# Antibody mutations at a helical site on a Streptomyces TetR family regulator

The site on this Streptomyces TetR family transcriptional regulator is a largely helical surface where leucines lie among acidic and basic side chains. An antibody Fv must cover the nonpolar groups without leaving nearby charges stripped of water and unpaired.

Target sequence: MSPQTGFRETQRRRTRRALLDAALSEMTERSLGSLGLREVTRAAGVAPTAFYRHFRGMDELGTVLVEEALASLDDTVRDVLATTGDAGRRGDAVVQLVAELVRSRPAHVRFLVRERHGGVPAVREAIAGQLDRLAEETAVALGADPVSAGWDAADVTMLSRLLVDHMFMTASAFLAASLRGEDWSAATRTARAQLRLIHLGRAHWPG

Starting Fv: VH: QVQLVQSGAEVKKPGASVKVSCKASGYTYTSDDINWVRQAPGQGLEWMGLIYLDDGSTNYAQKLQGRVTMTTDTSTSTAYMELRSLRSDDTAVYYCARRNILGIFKYWGQGTLVTVSS VL: DIQMTQSPSSLSASVGDRVTITCKASQNIDDRLGWYQQKPGKAPKRLIYSAQFLLSGVPSRFSGSGSGTEFTLTISNLQPEDFATYYCQQYLQPPFTFGQGTKLEIK

Backbone model:
Amino acid sequence: MSPQTGFRETQRRRTRRALLDAALSEMTERSLGSLGLREVTRAAGVAPTAFYRHFRGMDELGTVLVEEALASLDDTVRDVLATTGDAGRRGDAVVQLVAELVRSRPAHVRFLVRERHGGVPAVREAIAGQLDRLAEETAVALGADPVSAGWDAADVTMLSRLLVDHMFMTASAFLAASLRGEDWSAATRTARAQLRLIHLGRAHWPG
Amino acid sequence: QVQLVQSGAEVKKPGASVKVSCKASGYTYTSDDINWVRQAPGQGLEWMGLIYLDDGSTNYAQKLQGRVTMTTDTSTSTAYMELRSLRSDDTAVYYCARRNILGIFKYWGQGTLVTVSS
Amino acid sequence: DIQMTQSPSSLSASVGDRVTITCKASQNIDDRLGWYQQKPGKAPKRLIYSAQFLLSGVPSRFSGSGSGTEFTLTISNLQPEDFATYYCQQYLQPPFTFGQGTKLEIK
């Protein structure tokens, strides 16, 4: 590949990245549905026609942001869920992953929290699909754990969904603490305590 | 699923240059980096530097500054490491590696042996 | 640059033994420490992140501990497949330096 072709591909990547970053920046206080293409292109310093070279519309831009935020985590989440048979350490690892995600990608996490139940169907469905995959991986890990060995599939699914919802709630709590100018120590203690409570319940399920 | 496949072994003379490729497949975010690590025979692992896939910026080990250039080609999802002015003590297996969001070097290429001999 | 010092450089042990490898950082790295296993002719394999958490596929006989500047990797009930070289690595900040390695040999 020639140096000039490589330069043009690098420029295309930078323009696409600029559009994604501009959209995230514009969504600090706003939903995706309230944000127009022209606002994004103005913030990115490009013409509206440049937008269409990368995305068919704001809906597609939103689904790319969902993929950026969640798809690269599949292997990391799998590692965290497979961490030791000690449920206490596994819970701590889950809370650490959520904290690291919020610390390293706060704009993406804010976007996910807002848009999970937002007004853009394609993005809502993209988020739900990624969370369903996470719940499926969680269910595999729970099924392999001796504590829940022999649970029926419906109960394993129910617990998987609870744990995924707990991760989302914890991410939201960290963002809220940051907005109040607070550190995350209280939110971390709460998240860990909630996972410990869930683990105690697992030991006695179905009762 | 991230996989890293490197170019084959090379034999070079002192003073020459070598360019090792590392082709990535699977999902890659633009903020992720590709790291290069080398290992001389019987020796430990030495971090050489990194390149960020989103904007091509680099960070090189001080000892290699001026002799190493790291680049990417997004059309082929390939990273390159070029080491110039080779010396016999540059004989090593050269690895590319990718960090996950938690920072650990989780994904490694298979390694490329570069032999520098007269 | 943050220097990582491992000890011992090598050790011999028998199947079933418990071994401990230590790693010291030249400055505080919090919990930003990884452990890797490397077998001859192969790329390193990640074992542990954040000083204590096992990655997927790593047997529970491996454990890590420590924070700040001092860290340990412990292998209990040593198995034939555990004979390899082990590296610690800090990943708080570039350069992402490795310890010099610990070669674990069968007695």

All structures and binding changes here are computational predictions rather than experimental observations. Antibody residues are marked HC (heavy chain) or LC (light chain), and numbering is sequential along each chain. Each mutant is compared with the parent sequence, the best design up to that point.

## 1. LC F53N

LC F53N is predicted to diminish binding greatly. In the parent, this CDR-L2 phenylalanine rests against target D92, A93 and Q96. The mutant has no reliable pose, but a small polar amide probably cannot replace the ring's broad surface.

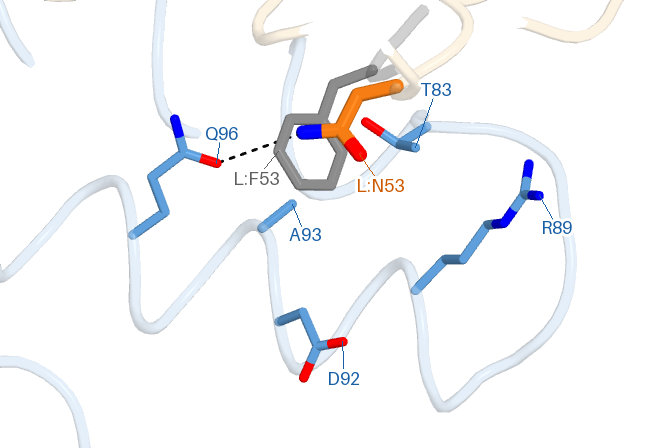
LC F53N near target D92, A93 and Q96, with the old side chain gray, the new one orange and target residues blue. Only one of the repeated predictions is pictured each time, with dashes for its possible hydrogen bonds; a bond that most other predictions lack is treated as absent in the text.

## 2. HC Y27N/I101V

With HC Y27N/I101V, predicted affinity falls. HC Y27 in CDR-H1 has no stable target contact, whereas HC I101 in CDR-H3 meets target L73, T76 and L101. Valine may cover that patch less well, though the pose is uncertain and either mutation could be responsible.

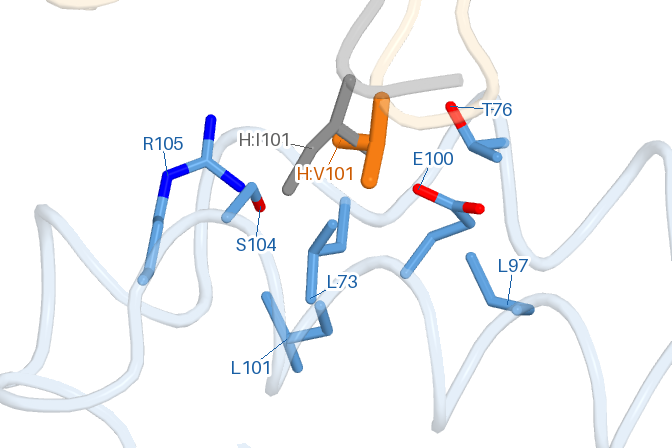
HC I101V beside target L73, T76 and L101.

## 3. LC Y49L

LC Y49L is predicted to be very harmful. This framework tyrosine only grazes target V80, T83, A93 and Q96, and the mutant cannot be placed with confidence. Such light contacts do not explain the loss; the ring may support neighboring loops.

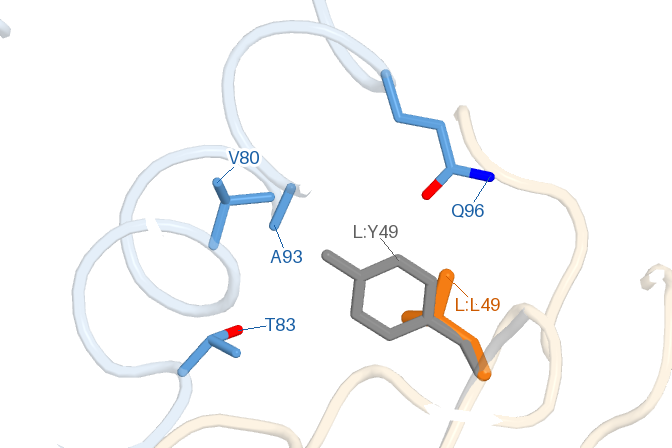
LC Y49L, laid onto the parent's pose, near target V80, T83, A93 and Q96.

## 4. HC D32Y/I101F

HC D32Y/I101F is predicted to stabilize the complex and becomes the parent sequence. In CDR-H1, HC Y32 gives up the aspartate's salt bridge to target R105, instead lying against target S72 and hydrogen bonding to its backbone. HC F101 retains the isoleucine's contacts, extends to target L97, E100 and R105, and forms a backbone hydrogen bond to target T76. Fuller coverage of the leucine patch is a plausible cause, although neither mutation is tested alone. HC R98 also gains a salt bridge to target D75.

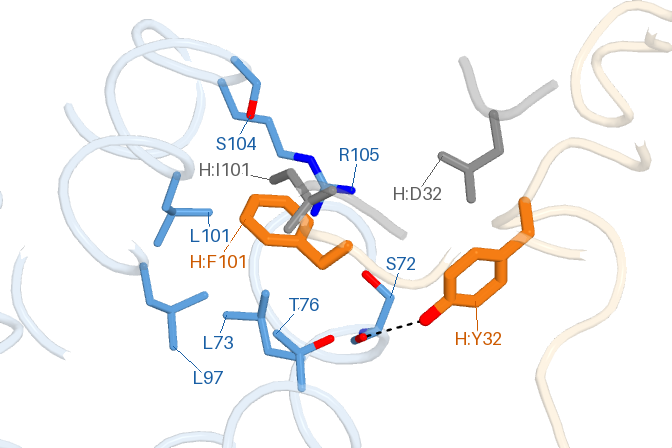
HC D32Y/I101F among target S72, L73, T76, L97, L101 and R105.

## 5. HC Y32N, LC F53Q

Predicted affinity drops sharply for HC Y32N with LC F53Q. HC N32 loses hold of target S72, while LC Q53 touches target R89 and A93 but leaves D92 and Q96. Both changes replace a ring with an amide, and the result agrees with mutant 1 in suggesting that LC position 53 prefers the ring.

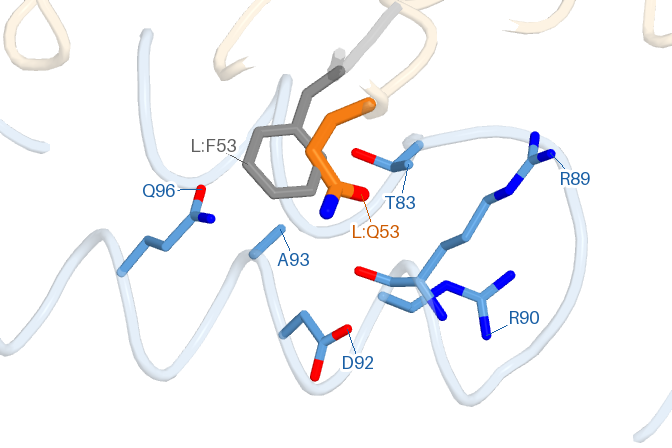
LC F53Q near target R89, D92, A93 and Q96.

## 6. LC Q52M

LC Q52M is predicted to be harmless but no improvement, so the parent stays. The CDR-L2 glutamine hydrogen bonds to target R89, which methionine merely brushes. That bond appears to contribute little, perhaps because water competes for it.

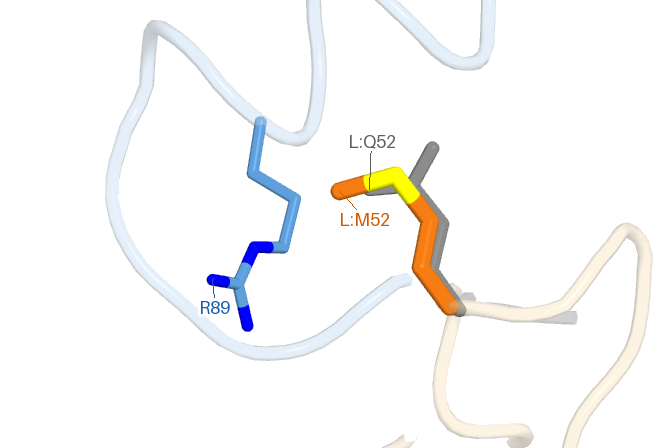
LC Q52M beside target R89.

## 7. HC Y107W, LC Q52L

HC Y107W with LC Q52L leaves predicted affinity about level and is not retained. In CDR-H3, tryptophan still lies against target D75 but lacks the tyrosine's hydrogen bond. LC L52 reaches target R89 through a backbone hydrogen bond, and HC K106 replaces HC R98 as the salt-bridge partner of target D75. These polar contacts seem exchangeable.

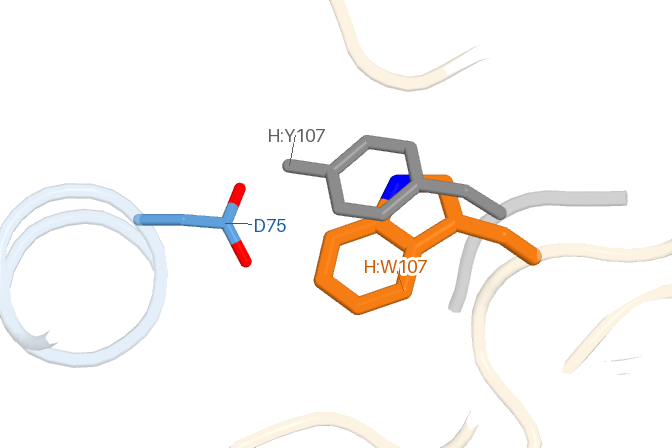
HC Y107W beside target D75.

## 8. HC D55A/F101S

HC D55A/F101S is predicted to destabilize the complex severely, and no dependable pose emerges. HC D55 in CDR-H2 only skims target T10, R13 and R14, whereas HC F101 spans the leucine patch. Replacing that ring with a small polar serine is the likelier cause.

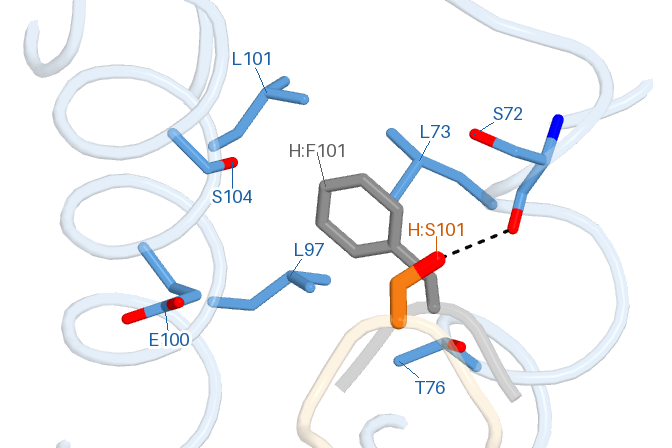
HC F101S near target L73, T76, L97 and L101.

## 9. LC R32E

LC R32E is inferior by the score. The CDR-L1 arginine forms a salt bridge with target E100, despite lying near the like-charged target R103. Glutamate engages neither, which suggests that the bridge is worth more than relief from the repulsion.

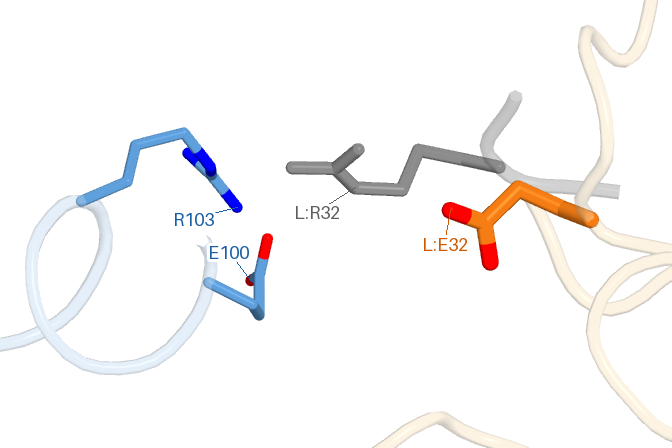
LC R32E near target E100 and R103.

## 10. HC N100T/F101L

HC N100T/F101L is predicted to diminish binding. HC position 100 in CDR-H3 makes only marginal contact before and after. HC L101 keeps target L97, E100 and L101 but loses L73, T76 and R105. Nonpolar character alone may be insufficient without the ring's reach.

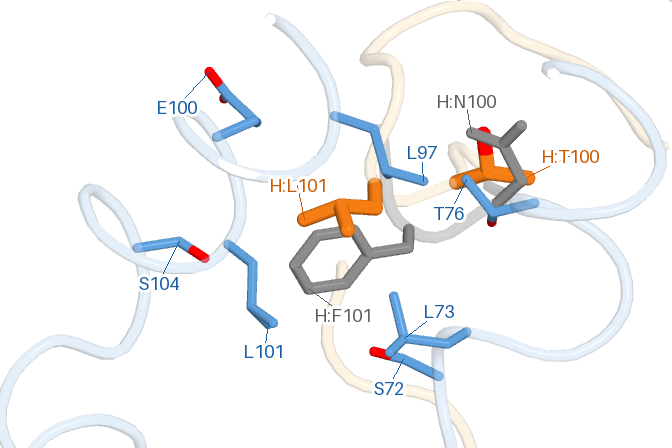
HC N100T/F101L near target L73, T76, L97 and L101.

## 11. HC F101T, LC D31W

For HC F101T with LC D31W, predicted affinity falls steeply. HC T101 touches target L73 and hydrogen bonds to T76, but no longer reaches L97, E100, L101 or R105. In CDR-L1, LC W31 trades a hydrogen bond to target Q96 for packing against it. Either change may cost, and polar bonding evidently does not rescue the pair.

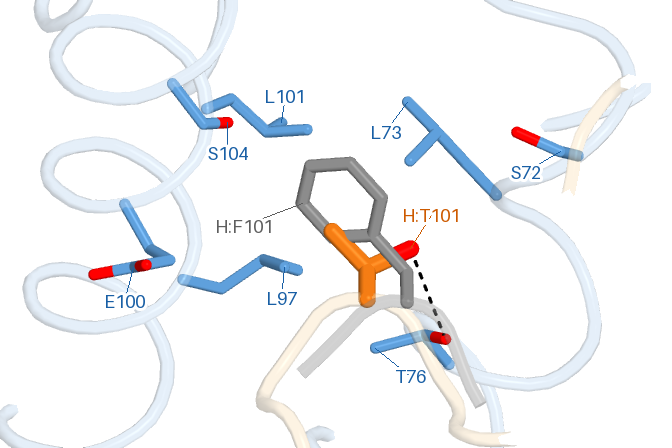
HC F101T near target L73, T76, L97 and L101.

## 12. HC L102Y, LC L54V

HC L102Y with LC L54V is far inferior by the score and has no trustworthy pose. HC L102 in CDR-H3 sits against target T76, L97 and E100, while LC L54 in CDR-L2 hardly reaches target T83. Tyrosine may be too bulky for the former position, though the valine could also contribute.

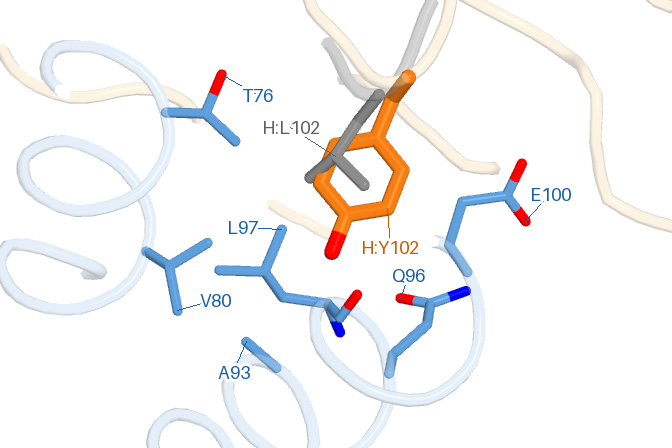
HC L102Y near target T76, L97 and E100.

## 13. HC L102I/Y107S

HC L102I/Y107S is predicted to be strongly harmful. HC I102 keeps target T76 and L97 but loses E100, and HC S107 loses both the packing and the hydrogen bond at target D75. Altered branching, removal of the ring, or both may be responsible.

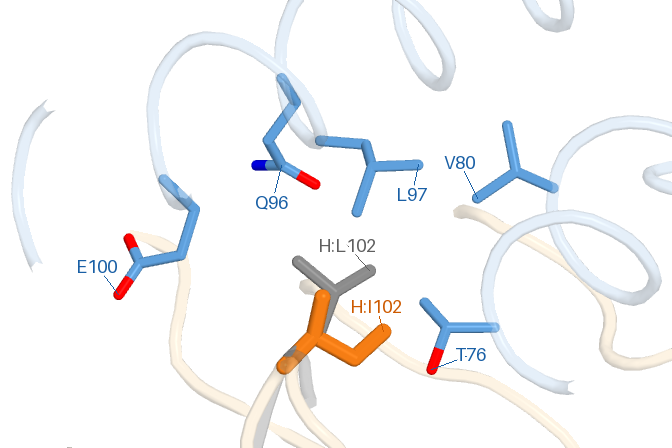
HC L102I near target T76, L97 and E100.

## 14. HC D55W, LC R32V

A large fall in predicted affinity follows HC D55W with LC R32V. Neither new side chain holds a target contact, and the pose shifts. Loss of the salt bridge from LC R32 to target E100 probably contributes, as in mutant 9, but the tryptophan's share is unknown.

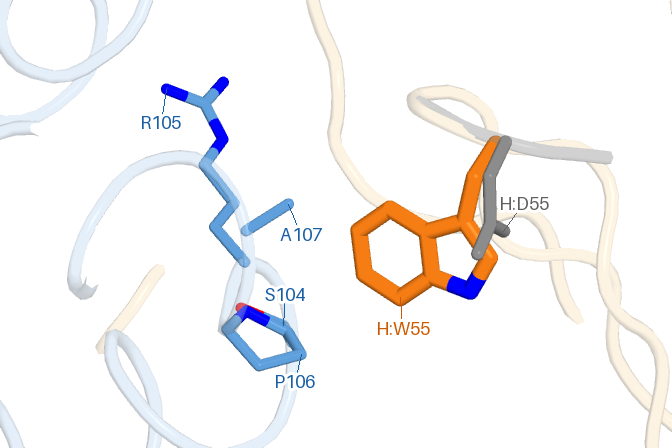
HC D55W near target S104, R105, P106 and A107, with the parent laid onto the new pose.

## 15. LC D31E

LC D31E is predicted to boost binding and is carried forward. Both acids hydrogen bond to target Q96, so the local contact does not explain the gain. The longer side chain may let the interface settle differently: target D79 gains a salt bridge from LC R46 and a hydrogen bond from HC N100, while losing its bond to LC S56.

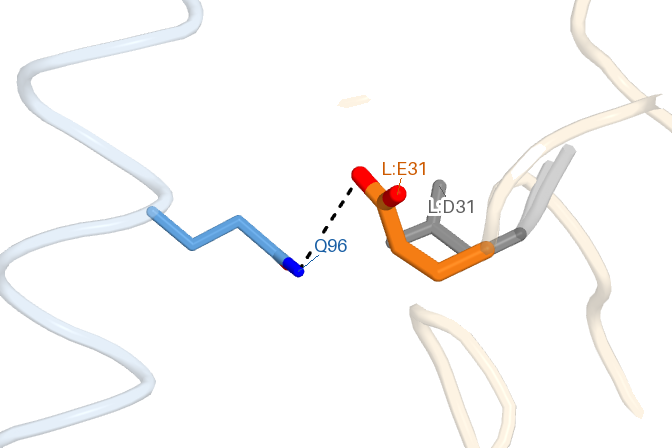
LC D31E beside target Q96.

## 16. HC N100T, LC Y91W

HC N100T with LC Y91W is superior by the score and becomes the parent sequence. HC T100 gives up the asparagine's packing on target T76 and hydrogen bond to D79. In CDR-L3, LC W91 reaches target E100, where tyrosine had no steady contact. LC E31 also forms a salt bridge with target R103, although it now lies near the like-charged target E100. The added packing and charge pairing may outweigh the losses, but neither mutation is isolated.

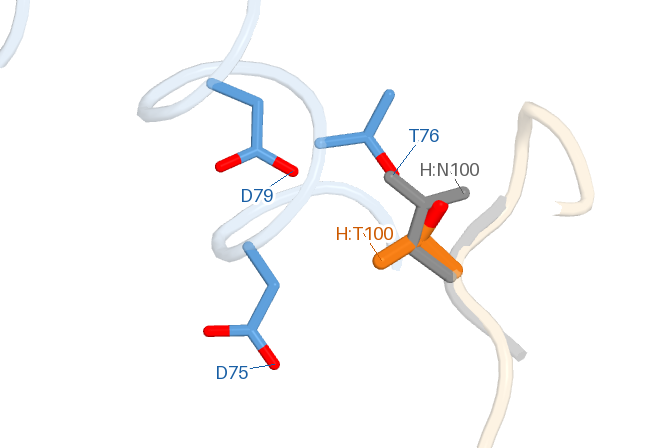
HC N100T near target D75, T76 and D79.

## 17. HC Y52N, LC L54I

HC Y52N with LC L54I is predicted to be neutral, and the parent is kept. HC position 52 in CDR-H2 has no stable contact in either form. LC position 54 now packs against target T84 with a backbone-to-backbone hydrogen bond, and isoleucine preserves both interactions.

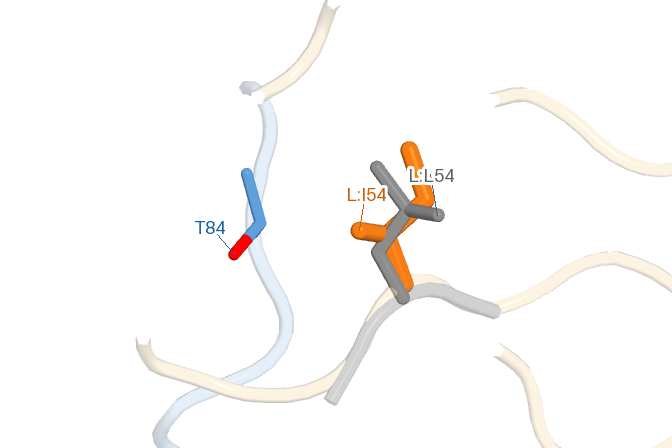
LC L54I beside target T84.

## The best design and what the target favors

Mutant 16 is the best overall, combining HC D32Y/N100T/I101F with LC D31E/Y91W. Its predicted binding is far better than that of the starting Fv, and its interface is modelled with confidence.

Final Fv: VH: QVQLVQSGAEVKKPGASVKVSCKASGYTYTSYDINWVRQAPGQGLEWMGLIYLDDGSTNYAQKLQGRVTMTTDTSTSTAYMELRSLRSDDTAVYYCARRTFLGIFKYWGQGTLVTVSS VL: DIQMTQSPSSLSASVGDRVTITCKASQNIDERLGWYQQKPGKAPKRLIYSAQFLLSGVPSRFSGSGSGTEFTLTISNLQPEDFATYYCQQWLQPPFTFGQGTKLEIK

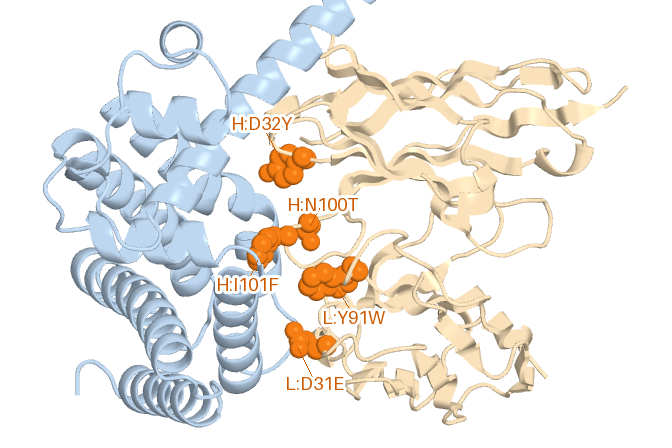
The final complex, with the target pale blue, the Fv pale orange and side chains that differ from the start as orange spheres.

The predictions favor a nonpolar center on target L73, T76, L97 and L101, covered by phenylalanine at HC 101 with leucine beside it at HC 102, although neither position is varied alone. They also favor aromatic residues at LC 49 and LC 53, against the surface running from target V80 to Q96, and probably large rings at HC 107 and LC 91.

Around this center, the preferred charges complement the target: LC R32 faces target E100, LC E31 reaches target Q96 and R103, and HC R98, HC K106 and LC R46 pair with target D75 or D79. LC 52 appears tolerant, and LC 54 accepts leucine or isoleucine. The changes to avoid, on these predictions, are smaller or polar side chains at HC 101, loss of the ring at LC 49 or LC 53, and removal of the positive charge at LC 32.